# Side-chain substitutions in a minibinder for Arenicella glutathione S-transferase

The target is a glutathione S-transferase from Arenicella, possibly one domain of the full protein. Its site combines helices and loops, with exposed hydrophobic side chains among charged ones.

Target sequence: MRARMAIKRAGLQCELREVMLKQKPDALLQASPKGTVPVLITSDCVIDESLEIMRFALVHGKADDWQLQELSHPLVQYNDGEFKHYLDRYKYFDRYPECSQSEYFAEAVKFLALLDSALIDDERAQPFLVSPQLSTIDLAVFPFVRQFAFVDKAAFDALPYVRLQLWLECLLSAEVFLSVMQKYPQWVEHREPIVF

Starting 90-residue binder: GRRFIAKARRVGREVADELRRLGASDEVYDGLMEIVDSEDFEFDDFMDLLDEKQPDFFDIAKKEFPDDLRNRFYYIRSDYYYGDPELYNW

In silico complex, binder last:
Amino acid sequence: MRARMAIKRAGLQCELREVMLKQKPDALLQASPKGTVPVLITSDCVIDESLEIMRFALVHGKADDWQLQELSHPLVQYNDGEFKHYLDRYKYFDRYPECSQSEYFAEAVKFLALLDSALIDDERAQPFLVSPQLSTIDLAVFPFVRQFAFVDKAAFDALPYVRLQLWLECLLSAEVFLSVMQKYPQWVEHREPIVF
Amino acid sequence: GRRFIAKARRVGREVADELRRLGASDEVYDGLMEIVDSEDFEFDDFMDLLDEKQPDFFDIAKKEFPDDLRNRFYYIRSDYYYGDPELYNW
Repeated sequence: MRARMAIKRAGLQCELREVMLKQKPDALLQASPKGTVPVLITSDCVIDESLEIMRFALVHGKADDWQLQELSHPLVQYNDGEFKHYLDRYKYFDRYPECSQSEYFAEAVKFLALLDSALIDDERAQPFLVSPQLSTIDLAVFPFVRQFAFVDKAAFDALPYVRLQLWLECLLSAEVFLSVMQKYPQWVEHREPIVF
Repeated sequence: GRRFIAKARRVGREVADELRRLGASDEVYDGLMEIVDSEDFEFDDFMDLLDEKQPDFFDIAKKEFPDDLRNRFYYIRSDYYYGDPELYNW
């Protein structure tokens, strides 16, 4: 999700190859032996980590206002580390009986409190995490907060993080998100390329 | 698990109802509801019927569904097929 949004935001054009994780094509495994998605193939290299694909989009896109160091930001590191860890356990608590779901929720919420405090409260502007404008920090974090929120939307809406709730609502309606949620046919060799 | 399947079933009912309200055929509605009400509900079967009988579904969902229903459907589809926000293809 975040890699596609970064590519779209940067104005880069790619051939899109939609893949089912249960039916990975040989072409994917040949290009990236790791066999994970997303994968970006360029003339020079293969990039198989979503955060590094976002860095590529920053360097090669129309994003003159973007800062390369934004993806090194402590919020992105926390998101990809501790928050993802507790989010996965909050979603799949049946697989992780060491703690209750409510304990995993409470640990994940520590990050949400930090995000809410980092958002600029301006009555006339949509809040963003580190900038008055949408940045790659928002795009890096948003998909994980979205997944957290939709595990139990009532529980998320009951939190005292009004700025974060507004931030999520605005991004769910943003064209950069809506454009990557379209259905694309699963890639088949010799089919016409899908331009993204 | 059971909680995700129950959530997916509820979203499936609401999707079928909204499609009917928006003018989808009785064949589409009845087929979707048969799958949703099945003891052996599979989200793949629901999506396969949409792909076969309502190929414009994603266009309808983007343009005409209430934002709440669309976003809940997007969540179910994303979590069902990918599970991880980083696992989408390029």

Every structure and change in binding here comes from computation, not experiment. Each variant modifies the working design, initially the starting binder, and is compared with it.

## 1. Tyr74 and Tyr81

Changing tyrosine 74 to proline and tyrosine 81 to phenylalanine is predicted to impair binding sharply. Tyr74 lies against target Phe177 and Met181 and hydrogen-bonds through its backbone to target Arg146, while Tyr81 touches target Met20. The variant cannot be placed reliably. Proline may disrupt helix 5, which holds both positions, but neither substitution is isolated.

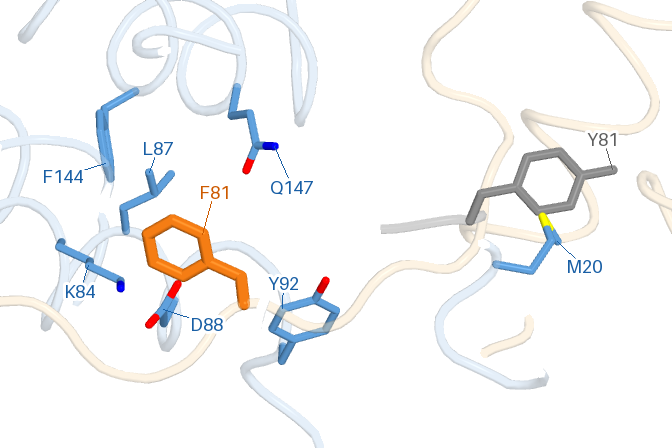
Tyrosine 81 to phenylalanine, overlaid on the earlier pose near target Met20, Tyr92 and Phe144, with the old side chain gray, the new orange and target residues blue. In every panel, a dashed line is a polar contact in that particular model; some don't hold up in repeat predictions, and the text doesn't count them.

## 2. Tyr88

Switching tyrosine 88 to glutamate greatly impairs predicted binding. This residue in the binder's C-terminal loop rests against target Met1, and a charged carboxylate is probably a poor replacement for its ring. No dependable pose emerges.

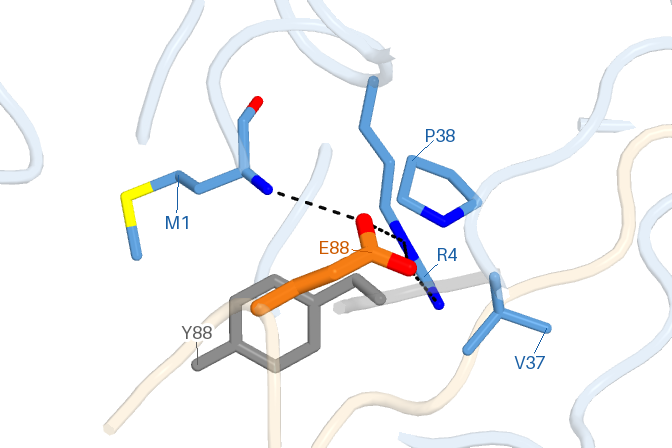
Tyrosine 88 to glutamate, with target Met1, Arg4, Val37 and Pro38.

## 3. Ser78 and Glu86

Together, serine 78 to aspartate and glutamate 86 to tyrosine are predicted to improve binding greatly. On helix 5, Asp78 turns a hydrogen bond with target Arg146 into a salt bridge. In the loop, Glu86 pairs with target Arg2 but sits near the like-charged target Asp80, whereas Tyr86 hydrogen-bonds to target Tyr96.

Binder Arg77 also gains a hydrogen bond to the backbone of target Met181. Better charge pairing and relief of repulsion could both contribute. This becomes the working design.

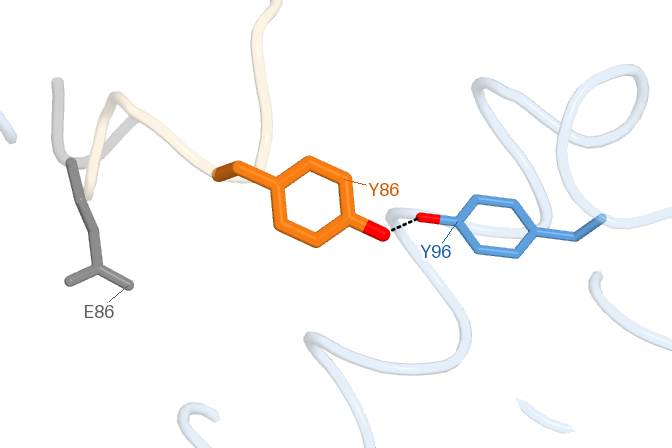
Glutamate 86 to tyrosine beside target Tyr96, with the old binder overlaid on the new pose.

## 4. Asn89

Replacing asparagine 89 with aspartate is expected to improve binding. Both versions of this loop residue hydrogen-bond to target Ser50 and pair backbones with target Val37. Aspartate also reaches the backbone of that serine, plausibly because a carboxylate accepts hydrogen bonds well.

Elsewhere, binder Arg3 gains a hydrogen bond to target Gln101, and binder Arg70 to the backbone of target Leu172. The substitution joins the working design.

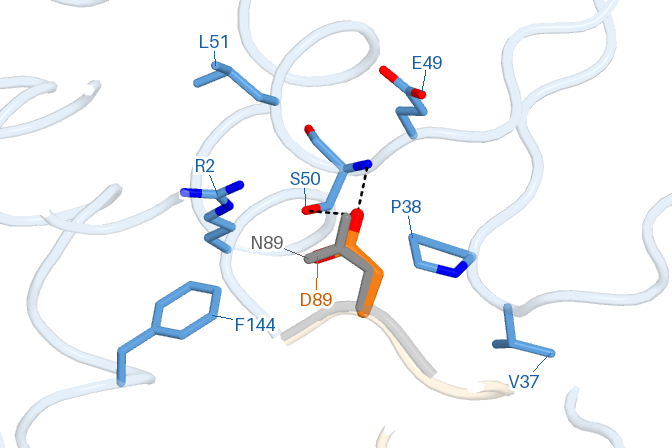
Asparagine 89 to aspartate, with target Val37, Glu49, Ser50 and Leu51.

## 5. Gly83

Predicted binding suffers badly on changing glycine 83 to methionine. The glycine's backbone hydrogen-bonds to target Tyr92. Methionine instead lies among target Val19, Met20, Leu21 and Val37, and the binder repositions, losing its Arg3 and Arg70 hydrogen bonds. The loop may need glycine's small size or flexibility. The working design is unchanged.

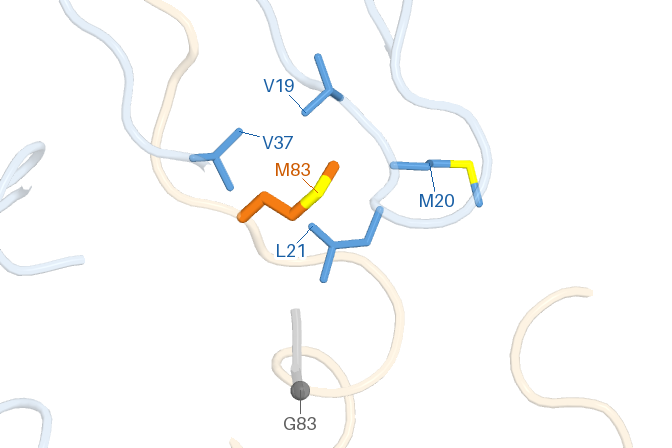
Glycine 83 to methionine near target Val19, Met20, Leu21 and Val37, with the old binder overlaid on the new pose.

## 6. Asp51 and Arg72

Combining aspartate 51 to serine with arginine 72 to methionine is predicted to impair binding severely. Helix 3 loses its salt bridge to target Lys183. On helix 5, Met72 still touches target Phe150, but the binder moves and its Arg3 and Lys7 hydrogen bonds disappear. Either substitution could be responsible.

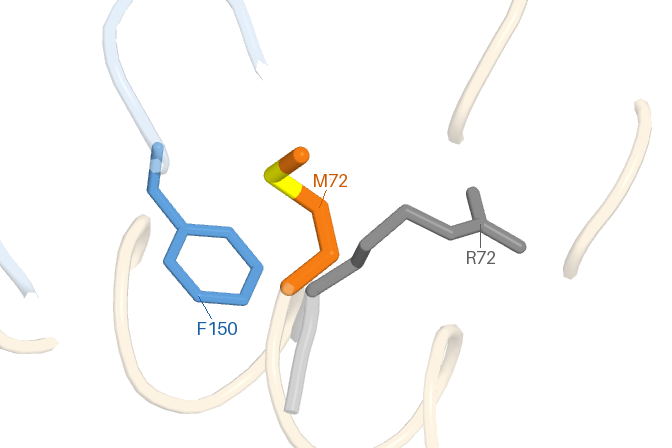
Arginine 72 to methionine beside target Phe150.

## 7. Arg72

Alone, arginine 72 to methionine also greatly impairs modelled binding, leaving the binder's placement uncertain. It could therefore account for the previous result. Arginine may offer target Phe150 a cation–π interaction that methionine cannot, though the contacts do not establish this.

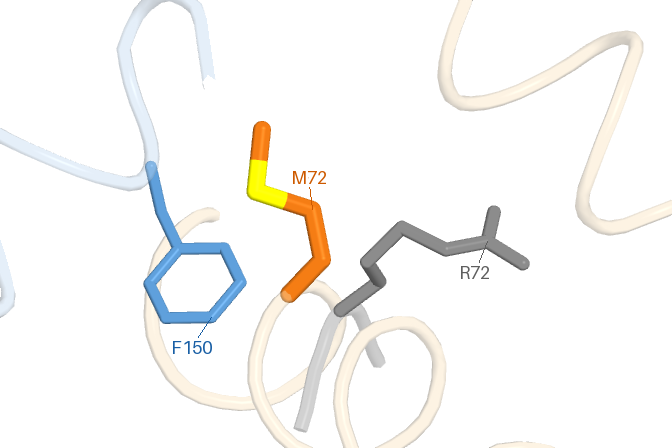
The single substitution of arginine 72 to methionine, with target Phe150.

## 8. Arg77 and Tyr88

Arginine 77 to asparagine, paired with tyrosine 88 to histidine, is predicted to impair binding heavily. In the working design, Arg77 hydrogen-bonds to the backbone of target Met181, while Tyr88 bonds to that of target Met1 and covers target Val37. The smaller replacements may fall short, but there is no trustworthy pose to check.

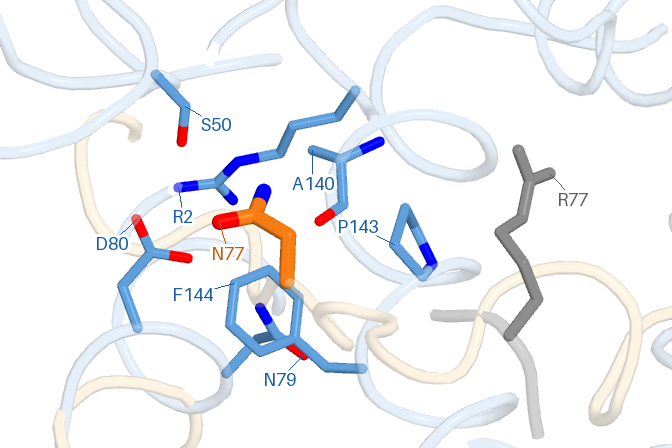
Arginine 77 to asparagine, overlaid on the earlier pose, with target Arg2, Asp80, Pro143 and Phe144.

## 9. Phe58

Changing phenylalanine 58 to asparagine leaves predicted binding essentially unchanged. The helix 4 ring lies against target Lys183, which asparagine only grazes. Binder Asp51 loses its salt bridge to that lysine, while binder Arg77 and Tyr81 gain contact with it, perhaps compensating. The working design keeps phenylalanine.

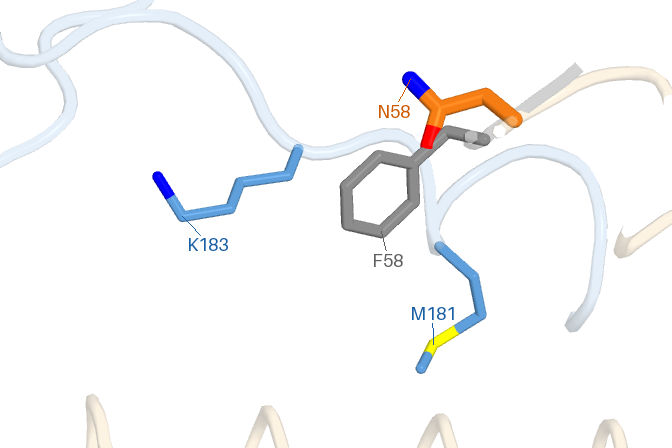
Phenylalanine 58 to asparagine, with target Met181 and Lys183.

## 10. Arg70 and Asp79

A steep loss of binding is predicted for arginine 70 to lysine with aspartate 79 to lysine, both on helix 5. Arg70 hydrogen-bonds to the backbone of target Leu172 and leans on target Leu178, and Asp79 pairs with target Lys91. No reliable pose results. Reversing the charge opposite that lysine is a likely cause, though untested alone.

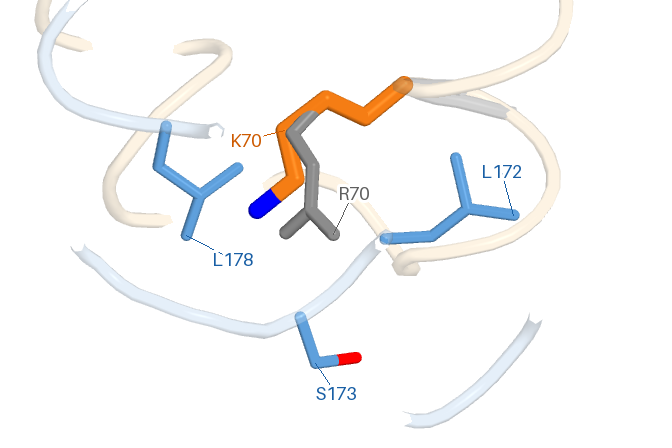
Arginine 70 to lysine, overlaid on the earlier pose near target Leu172, Ser173 and Leu178.

## 11. Lys7 and Trp90

Lysine 7 to serine plus tryptophan 90 to phenylalanine is expected to impair binding. On helix 1, serine loses the lysine's hydrogen bonds to the backbone of target Phe150 and Val151. Terminal Phe90 keeps its backbone pairing with target Met1 and Arg2, but loses tryptophan's contact with target Phe144 and Gln147. Shorter reach may matter at either position, and the pair is dropped.

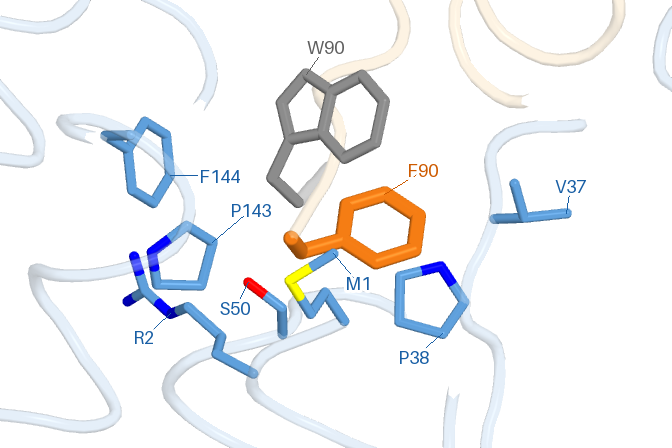
Tryptophan 90 to phenylalanine, with target Met1, Arg2, Pro143 and Phe144.

## 12. Asp89

Turning aspartate 89 into methionine impairs computed binding by a wide margin. The hydrogen bonds to target Ser50 and Val37 vanish, and methionine ends up against target Cys14 in an altered pose. Along with the asparagine comparison, this suggests the position suits a short hydrogen-bond acceptor.

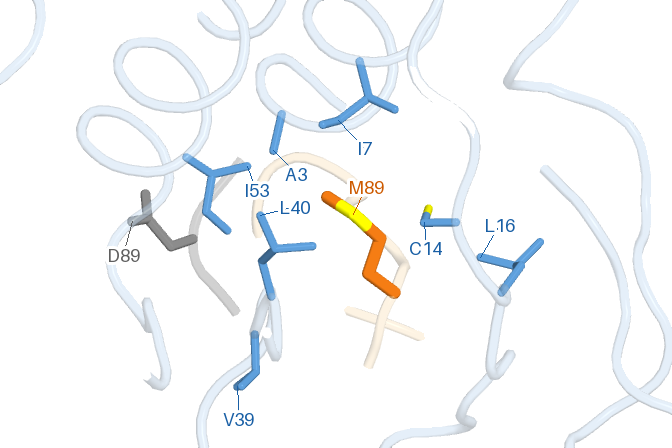
Aspartate 89 to methionine near target Cys14, Leu16 and Val39, with the old binder overlaid on the new pose.

## 13. Asp67 and Asp78

Aspartate 67 to proline with aspartate 78 to serine is predicted to impair binding strongly. Position 67, on helix 5, gives up only a glancing contact with target Ser173. Ser78 loses the salt bridge to target Arg146, and the binder settles differently. This fits a role for Asp78, although proline could also disturb the helix.

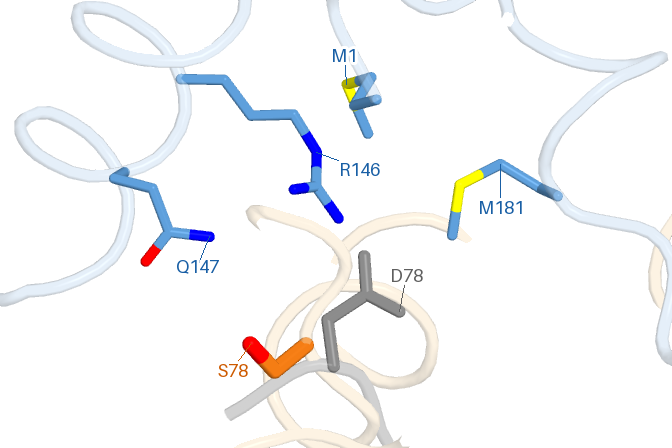
Aspartate 78 to serine, with target Arg146, Gln147 and Met181.

## 14. Arg70 and Arg77

Predicted binding falls sharply with arginine 70 to isoleucine and arginine 77 to leucine. Neither new side chain can hydrogen-bond to the target backbone as the arginines do. Ile70 makes no lasting contact, Leu77 meets target Lys183, and the displaced binder loses the salt bridge from its Lys62 to target Glu175. Hydrophobic bulk seems insufficient for this pair.

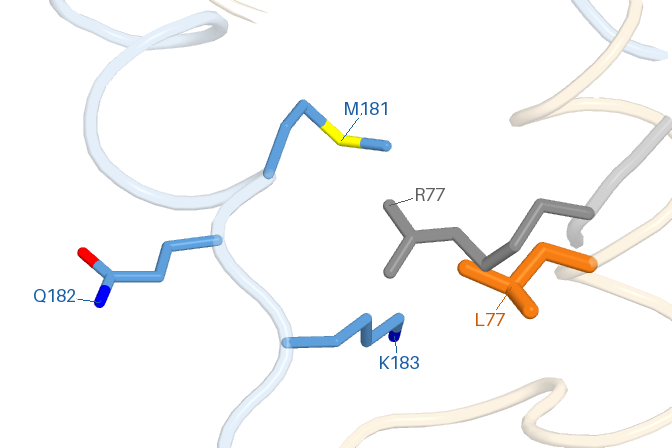
Arginine 77 to leucine, with target Met181, Gln182 and Lys183.

## 15. Arg70 and Tyr74

Pairing arginine 70 to isoleucine with tyrosine 74 to glutamate is also expected to impair binding greatly, and the complex is poorly defined. Besides removing the arginine's hydrogen bond, it puts a charge where a ring covers target Phe177 and Met181, a probable mismatch. The two effects cannot be separated.

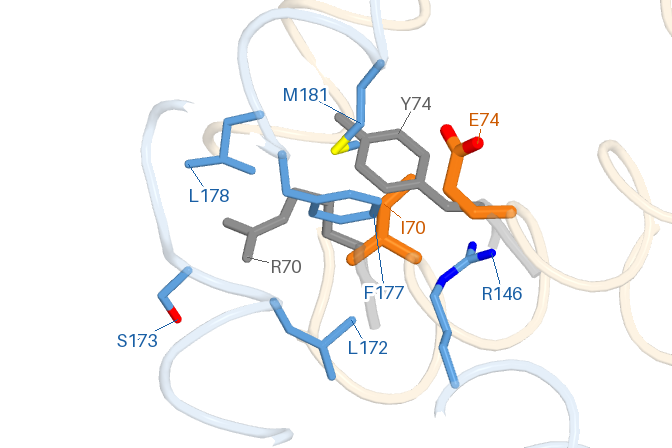
Tyrosine 74 to glutamate and arginine 70 to isoleucine, with target Leu172, Phe177, Leu178 and Met181.

## 16. Asp78 and Asp79

Changing aspartate 78 to phenylalanine and aspartate 79 to tyrosine brings a large predicted loss of binding. Neutral rings cannot form the salt bridges to target Arg146 and Lys91, and may also crowd the interface. No credible pose is found.

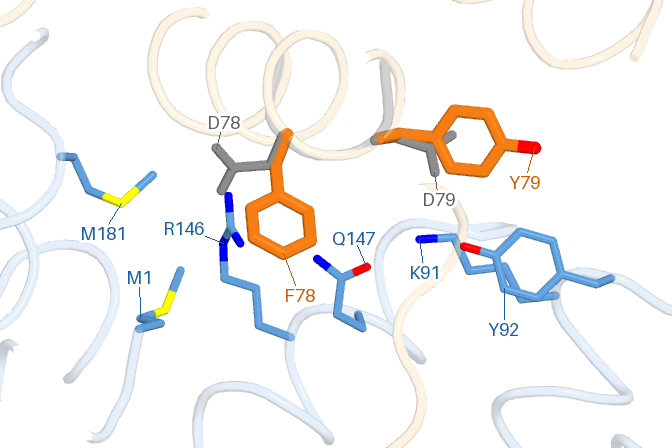
Aspartate 78 to phenylalanine and aspartate 79 to tyrosine, overlaid on the earlier pose near target Lys91, Tyr92, Arg146 and Gln147.

## What the predictions favor

The best design is variant 4, carrying serine 78 to aspartate, glutamate 86 to tyrosine and asparagine 89 to aspartate. It has a confidently modelled interface and is predicted to bind far better than the starting binder.

Final sequence: GRRFIAKARRVGREVADELRRLGASDEVYDGLMEIVDSEDFEFDDFMDLLDEKQPDFFDIAKKEFPDDLRNRFYYIRDDYYYGDPYLYDW

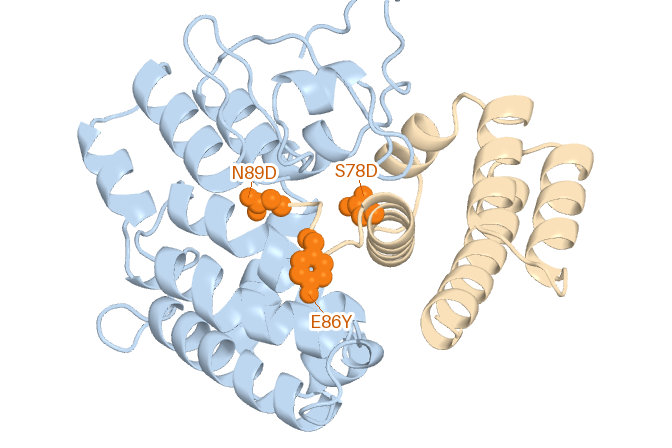
The final complex, with the target pale blue, the binder pale orange and the substituted side chains as orange spheres.

Helix 5 and the C-terminal loop carry most of the interface. On the helix, the predictions favor aspartates at binder positions 78 and 79, facing target Arg146 and Lys91, and arginine at 72 beside target Phe150. They also favor a ring at 74 over target Phe177 and Met181, and long hydrogen-bond donors at 7, 70 and 77 that reach the target backbone. Of these, only position 72 is tested alone.

In the binder's loop, they favor glycine at 83, tyrosine at 88 and aspartate at 89 against target Ser50. Tyr86 and Trp90 are supported by paired substitutions only, while Phe58 on helix 4 appears replaceable.

The predictions argue against methionine at 72, 83 or 89 and glutamate at 88, and less directly against proline in helix 5 or loss of its acidic pair.